# Edits to a nanobody designed against a tRNA-binding domain

The starting design is a nanobody (VHH) that sits with its CDR3 loop and one framework face against its target, the tRNA-binding domain of the phenylalanine–tRNA ligase beta subunit from Prochlorococcus marinus. All structures and binding changes described here are computed, not measured in experiments.

Target sequence: SEQAKNVVIGFVEEITPHPNAEKLKVCSVDVGLPKKLSIVCGAPNVKAGFHVLVAKVGAYLSSKSLKIKLSNLRGVESEGMICSLEELGIESSNEGIEILEENEANIPPIGSNAV

Starting design: EVQLVESGGGVVQPGGSLRLSCAASGFTIINDEMHWVRQAPGKGPEWVSSILPRSGTTLYADSVKGRFTISRDNSKNTLYLQMNSLRPEDTALYYCARTIIGSSGNYYIASVDNYSSQGTLVTVSS

A model of the two together, with the target as the first chain:
């Protein structure tokens, strides 16, 4: 599928609470670029120290008819989306974002294509 | 197909008022968190205001609190932004958006969906 060409392996380095939303977190995410991305995530299972699937700005998630753009979620800028397998169209249901260390023995390099 | 169509923008002097409308189709606005977002030339998007599903609880950015009022008319499936005491700093393209909470619990603003929103331009100048 061509849907997720800008979906890569990322690493969540830090998480802080969102100042204006109890269910949102602000994540510092390494996607293999010199600058970490700041990404707002609402998934209940997001945690620092783990590899995740990141849709970068420019990604199109056909399962949701969703183009990923620079966004502003209740006053905090977000530079992408940390994805579940359902959001990527790989599974029909899931229990939050995909956290690779919980589900895979070998993790591809940070920044490599995830789909 | 989800569509959000903004209207009501224009040119107004500082201290003036405008009311923006956002006509929604393809979903029922009472069921979703709805937002006004603005983008000034050369700047990133700035969240302005939100109204929560069902309850109608409203939230505002500090820069507009006390001057702007978000509301909705569920019978017309339309979101509004009443803007009073307008300042030159309020000049921007204004657009509406909705939040989708996926089955994962992940939370994203549907302004990145492929809806046909072009926004409505507000210019505040003397």
């Amino acid at each position: 599928s061509e849907q997720a060409k800008n979906v890569v392996i990322g690493f969540v380095e830090e998480i802080t609470p969102h100042p204006n939303a109890e269910k949102l977190k602000v994540c510092s995410v390494d996607v293999g670029l010199p600058k970490k991305l700041s990404i707002v995530c609402g998934a209940p299972n997001v945690k620092a120290g783990f590899h995740v699937l990141v849709a970068k700005v420019g990604a199109y998630l056909s399962s949701k008819s969703l183009k990923i753009k620079l966004s502003n979620l209740r006053g905090v800028e977000s530079e992408g989306m940390i994805c579940s397998l359902e959001e990527l169209g790989i599974e029909s249901s899931n229990e939050g974002i995909e956290i690779l260390e919980e589900n895979e023995a070998n993790i591809p390099p940070i920044g490599s294509n995830a789909v | 197909e989800v569509q959000l169509v903004e209207s009501g923008g224009g040119v107004v002097q500082p201290g003036g008022s405008l009311r923006l409308s956002c006509a929604a189709s393809g979903f029922t606005i009472i069921n979703d968190e709805m937002h006004w977002v603005r983008q000034a030339p050369g700047k990133g998007p700035e969240w302005v205001s939100s109204i929560l599903p069902r309850s109608g609880t409203t939230l505002y950015a500090d820069s507009v609190k006390g001057r702007f009022t978000i509301s909705r008319d569920n019978s017309k499936n339309t979101l509004y932004l009443q803007m009073n005491s307008l300042r030159p700093e309020d000049t921007a393209l204004y657009y509406c958006a909705r939040t989708i909470i996926g089955s994962s619990g992940n939370y994203y603003i549907a302004s990145v969906d492929n809806y046909s929103s072009q926004g409505t331009l507000v210019t505040v100048s003397s």

Numbering is sequential along each chain and follows no antibody scheme. Binder Pro45 rests against target residues Leu70 to Asn72, while binder Trp47 and Leu59 flank target Arg74, which forms a salt bridge with binder Glu33. In CDR3, Ser103 hydrogen-bonds to target Glu86, and binder Ser104 and Asn106 to target Glu87. The loop's Tyr107, Tyr108 and Ile109 cover a nonpolar target surface that includes Leu24, Leu66, Leu73 and Met81.

1. The first candidate combines G105A, Y107F and S111D. Binder Gly105 grazes target Gly42, Ala43 and Pro44, binder Tyr107 lies against target Leu24 and Gly42, and binder Ser111 just reaches target Lys69. The edits are predicted to impair binding severely, so the start remains the working design. No reliable pose emerges, and the loss cannot be assigned to any one edit.

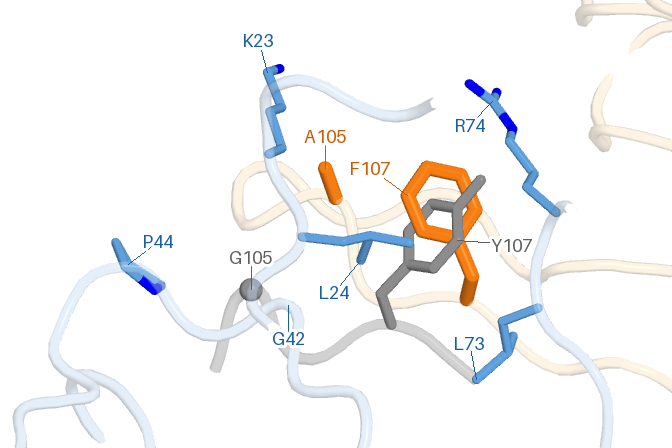
Y107F and G105A overlaid on the earlier pose near target Leu24, Gly42 and Pro44, with old side chains gray, new ones orange and target residues blue. These views use one predicted model apiece and draw its polar contacts as dashes; the description keeps to bonds found in a majority of the models.

2. V112G removes a binder side chain that has no stable contact with the target. Binding is predicted to improve, and this candidate becomes the working design. Gly112 makes no stable contact either, and binder Asn106 loses its packing against target Glu87. The contacts do not explain the gain, though glycine may let CDR3 bend more comfortably.

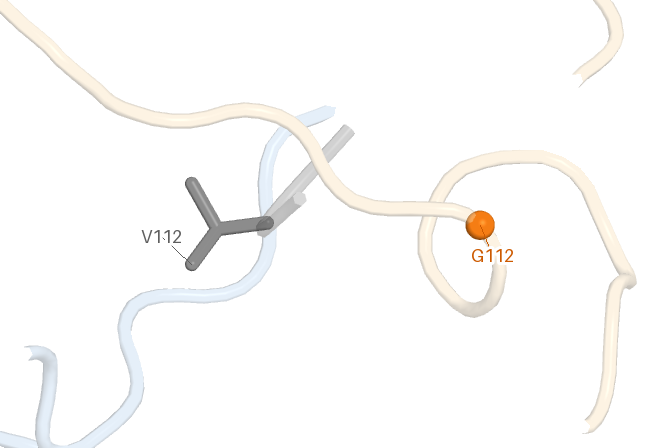
V112G, with the old binder overlaid on the new pose and no target residue near enough to draw.

3. N114G replaces a binder asparagine that hydrogen-bonds to the backbone of target Lys67. This edit is predicted to impair binding and is dropped. Gly114 has no lasting contact, and the lost bond probably outweighs a new contact between binder Tyr108 and target Lys64. A second nearby glycine may also loosen the loop.

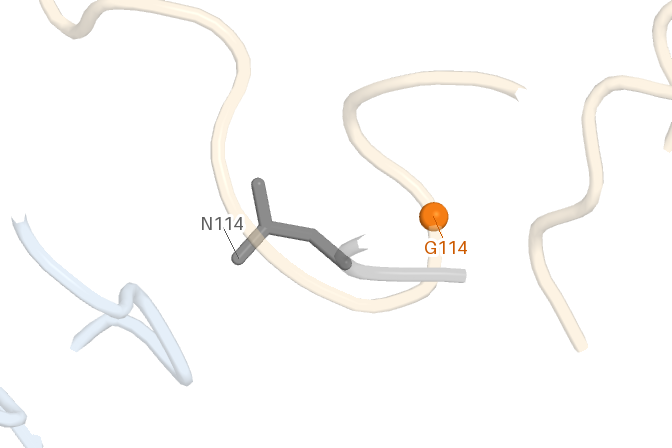
N114G, with the old binder overlaid on the new pose and no target residue within drawing range.

4. G102L, I109L and N114P come together. Binder Gly102 only brushes target Glu87, binder Ile109 meets target Leu73, and binder Asn114 bonds to the target's Lys67 backbone. The combination is predicted to improve binding, and all three edits enter the working design. Leu102 now lies against target Leu66, Met81 and Glu87, and Leu109 keeps the Leu73 contact. Pro114 gives up the hydrogen bond, and binder Asp113 loses a salt bridge to target Lys69. Nonpolar burial by Leu102 plausibly offsets these losses, although this candidate does not separate the edits.

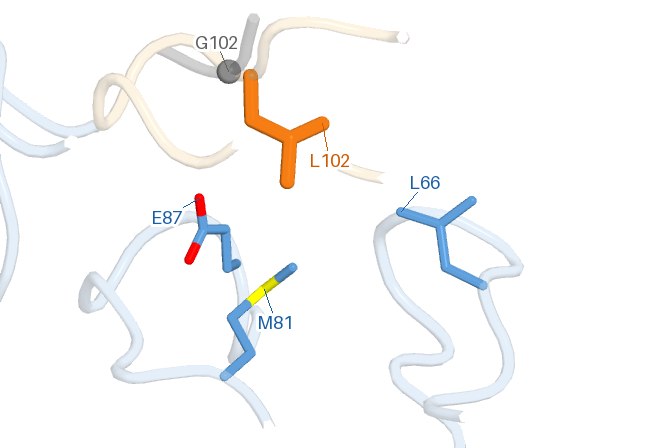
G102L beside target Leu66, Met81 and Glu87.

5. This candidate carries L59W, G105H and Y107F. Binder Leu59 leans on target Arg74, binder Gly105 skims target Gly42 and Ala43, and binder Tyr107 touches target Leu24. A large impairment of binding is predicted, and the working design stands. The binder cannot be placed with confidence. Crowding at position 105 could explain both this result and that of candidate 1, but both also carry Y107F.

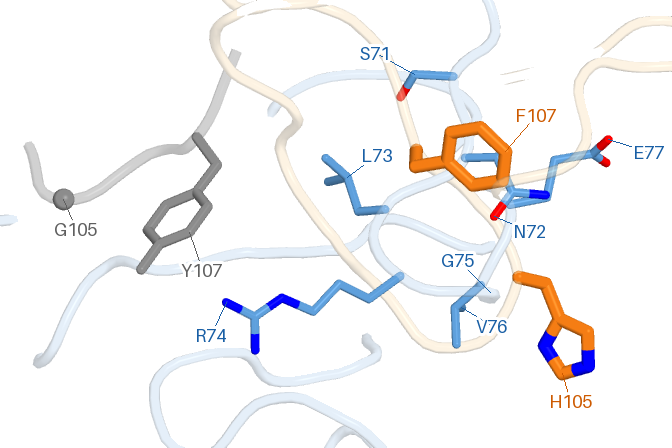
G105H and Y107F overlaid on the earlier pose, with target residues Ser71 to Glu77.

6. L102G, Y108D and L109G alter three large binder side chains. Leu102 and Tyr108 share target Leu66 and Met81, with Leu102 also reaching target Glu87 and Tyr108 bonding to the target's Lys67 backbone. Leu109 covers target Leu73. Together the edits are predicted to impair binding greatly, and none is kept. No dependable pose results, probably because much of the loop's hydrophobic surface is gone.

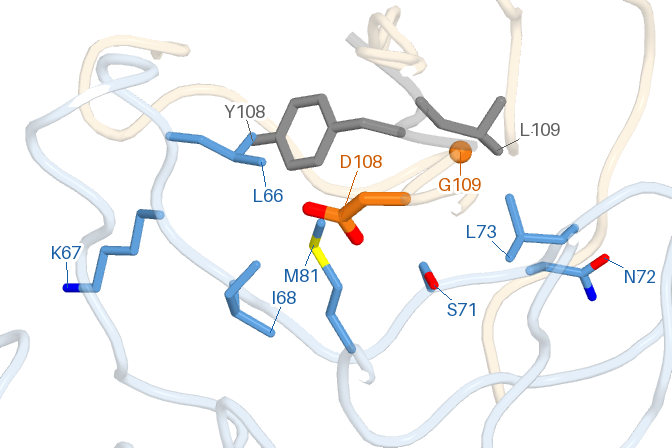
Y108D and L109G near target Leu66, Lys67, Leu73 and Met81.

7. S104Y replaces a binder serine that hydrogen-bonds to target Glu87 and sits against target Gly96. It is predicted to impair binding sharply and is discarded. Tyr104 contacts target Pro44 and Asn94 to Gly96, trading the Glu87 bond for one to the Asn94 backbone. Despite other new contacts, binder Leu102 leaves target Leu66 and binder Asn106 leaves target Met81, suggesting that the ring displaces the loop.

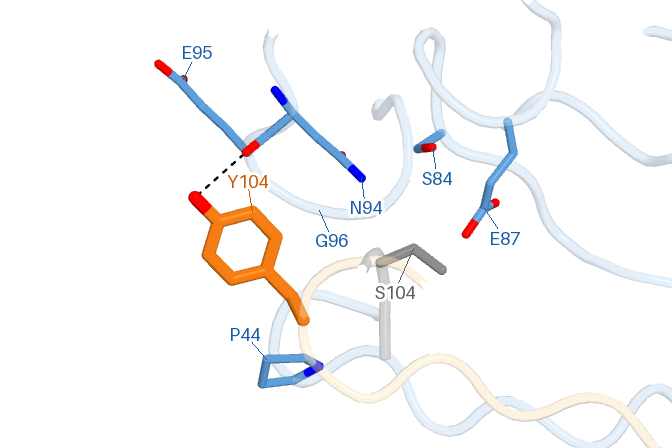
S104Y among target Pro44, Glu87, Asn94 and Gly96.

8. G112V restores valine in place of binder Gly112, which has no persistent target contact. The reversal is predicted to impair binding, so glycine stays. Val112 again finds no partner, while binder Leu102 loses target Leu66 and binder Tyr108 loses its bond to the target's Lys67 backbone. This supports an indirect effect through loop shape.

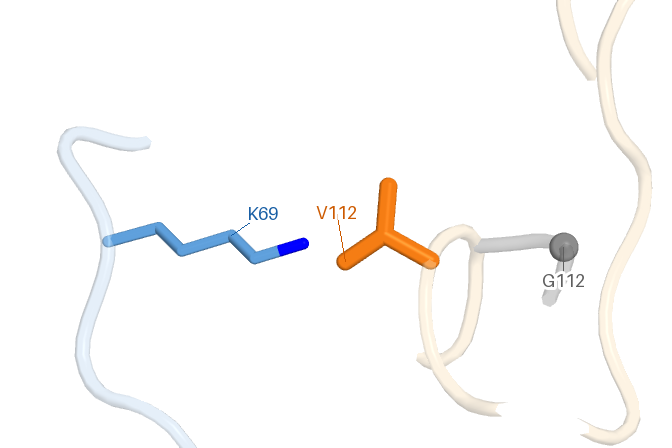
G112V near target Lys69.

9. The next candidate combines S103P, N106S and Y108D. Binder Ser103 bonds to target Glu86, and binder Asn106 touches target Met81 while bonding to target Glu87 and the Ile82 backbone. Binder Tyr108 engages target Leu66, Lys67 and Met81. Predicted binding is heavily impaired, and the edits are set aside. Pro103 shifts to target Asn94, Ser106 loses the Glu87 bond, and Asp108 only grazes target Ser71 and Leu73. Losing bonds to both glutamates and replacing an aromatic ring with a charge may each contribute.

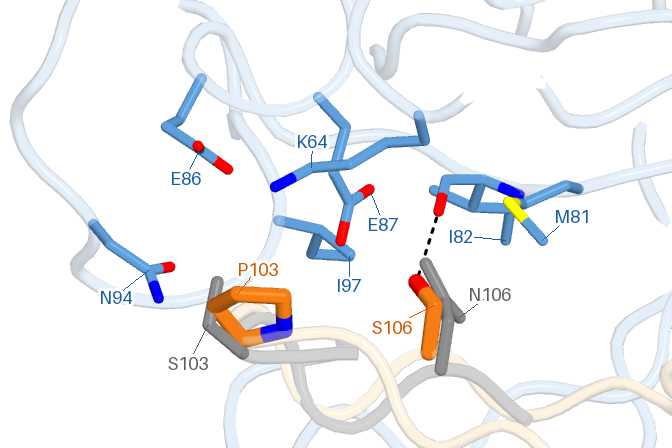
N106S and S103P with target Met81, Ile82, Glu86, Glu87 and Asn94.

10. S104N puts an amide where binder Ser104 meets target Glu87 and Gly96. The edit is predicted to impair binding strongly, and serine is retained. Asn104 hydrogen-bonds to target Ser84, Glu87 and the Gly96 backbone, yet binder Leu102 parts from target Leu66. Extra hydrogen bonds apparently do not repay the cost of fitting a larger residue here.

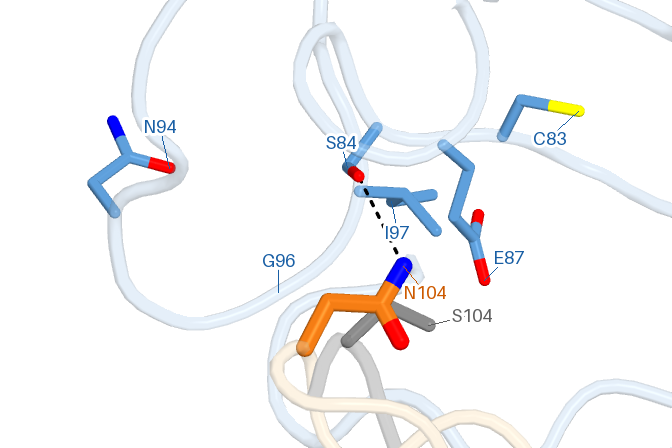
S104N beside target Ser84, Glu87 and Gly96.

11. L102V shortens the binder side chain that spans target Leu66, Met81 and Glu87. This is predicted to impair binding markedly, so the working design keeps leucine. Val102 retains only Glu87, while binder Tyr115 gains a contact with target Tyr60. Valine seems too short to reach the nonpolar pair, which supports a role for Leu102 in candidate 4.

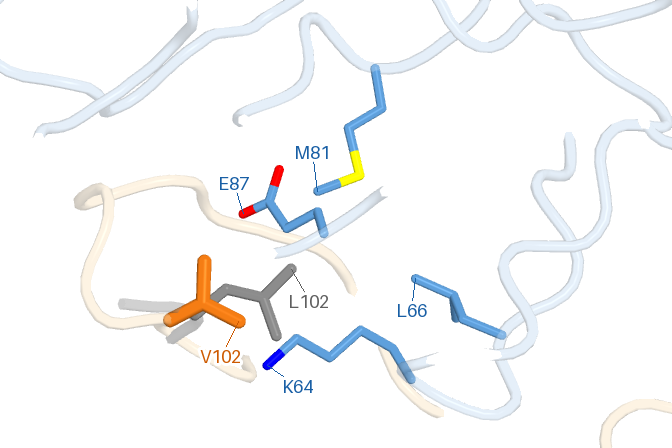
L102V with target Leu66, Met81 and Glu87.

12. G105R adds a long, charged side chain where binder Gly105 lightly meets target Gly42 and Ala43. A severe impairment of binding is predicted, and the edit is not kept. Arg105 touches target Pro44 and forms a salt bridge with target Glu95, but binder Asn106 loses target Met81. Taken with candidates 1 and 5, this suggests that the loop needs glycine's small size or backbone freedom here.

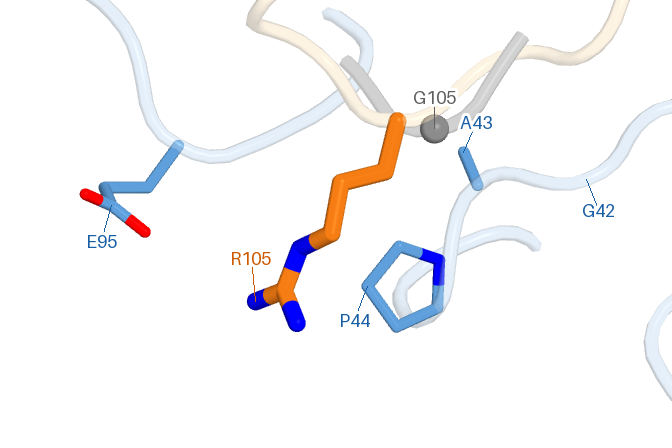
G105R near target Gly42, Ala43, Pro44 and Glu95.

13. Y107P replaces the binder tyrosine resting on target Leu24. It is predicted to improve binding and joins the working design. Pro107 contacts both target Leu24 and Leu73, and binder Asn106 exchanges its bond to target Glu87 for one to the target's Gly42 backbone. The compact ring probably suits the two leucines and may also stiffen the loop.

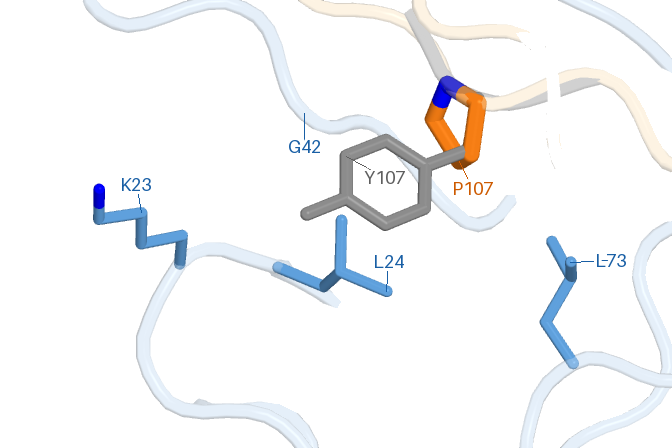
Y107P with target Leu24, Gly42 and Leu73.

14. S104W introduces an indole where binder Ser104 contacts target Glu87 and Gly96. The candidate is predicted to impair binding greatly and is dropped. Trp104 lies along target Asn94 to Gly96 without the Glu87 bond, binder Asn106 loses target Met81, and binder Pro107 loses target Leu73. As with tyrosine, bulk appears to unseat neighbouring residues.

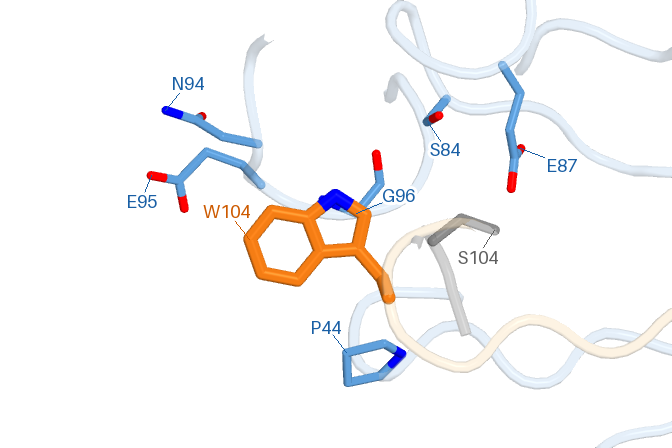
S104W among target Glu87, Asn94, Glu95 and Gly96.

15. S104H places histidine at the same binder serine, beside target Glu87 and Gly96. Predicted binding is strongly impaired, leaving the working design unchanged. His104 keeps the Glu87 hydrogen bond and touches target Ser84, Glu87 and Gly96. These contacts do not explain the loss, but limited room would fit all four replacements at this position.

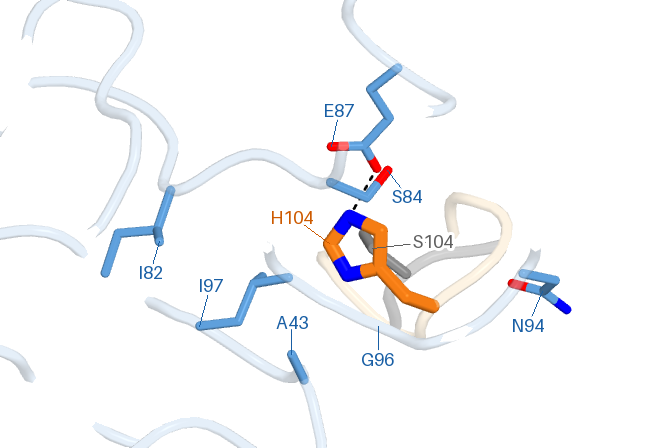
S104H beside target Ser84, Glu87 and Gly96.

The best design overall is candidate 13, which carries G102L, Y107P, I109L, V112G and N114P. Its interface is modelled with confidence, and it is predicted to bind far better than the start.

Final design: EVQLVESGGGVVQPGGSLRLSCAASGFTIINDEMHWVRQAPGKGPEWVSSILPRSGTTLYADSVKGRFTISRDNSKNTLYLQMNSLRPEDTALYYCARTIILSSGNPYLASGDPYSSQGTLVTVSS

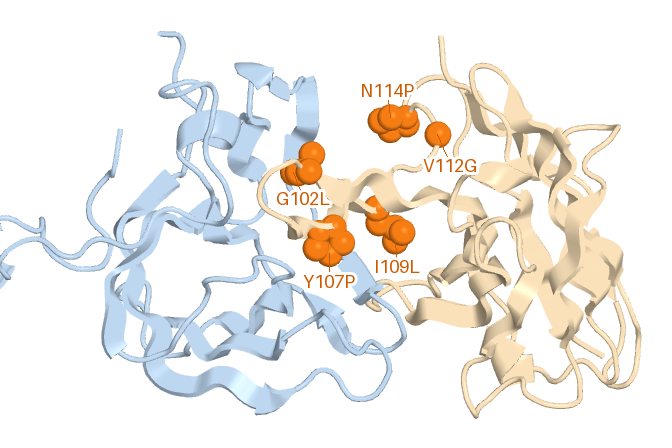
The whole final complex, with the target pale blue, the binder pale orange and side chains that differ from the start as orange spheres.

The predictions favor a binder that covers the target's nonpolar surface, with a side chain of leucine's reach at 102 and tyrosine at 108 over target Leu66 and Met81, proline at 107 against target Leu24 and Leu73, and an aliphatic residue at 109. The separate contributions of I109L and N114P remain unresolved. Polar anchors come from binder Ser103 and Ser104, which bond to target Glu86 and Glu87, and from binder Asn106, which bonds to the target backbone. Binder Glu33, Pro45, Trp47 and Leu59 hold the target stretch from Leu70 to Gly75, though none is edited alone. Glycine is favored at binder positions 105 and 112. The predictions argue against enlarging Ser104 or Gly105, shortening Leu102 or stripping the loop's hydrophobic side chains, even where an edit brings a new hydrogen bond or salt bridge.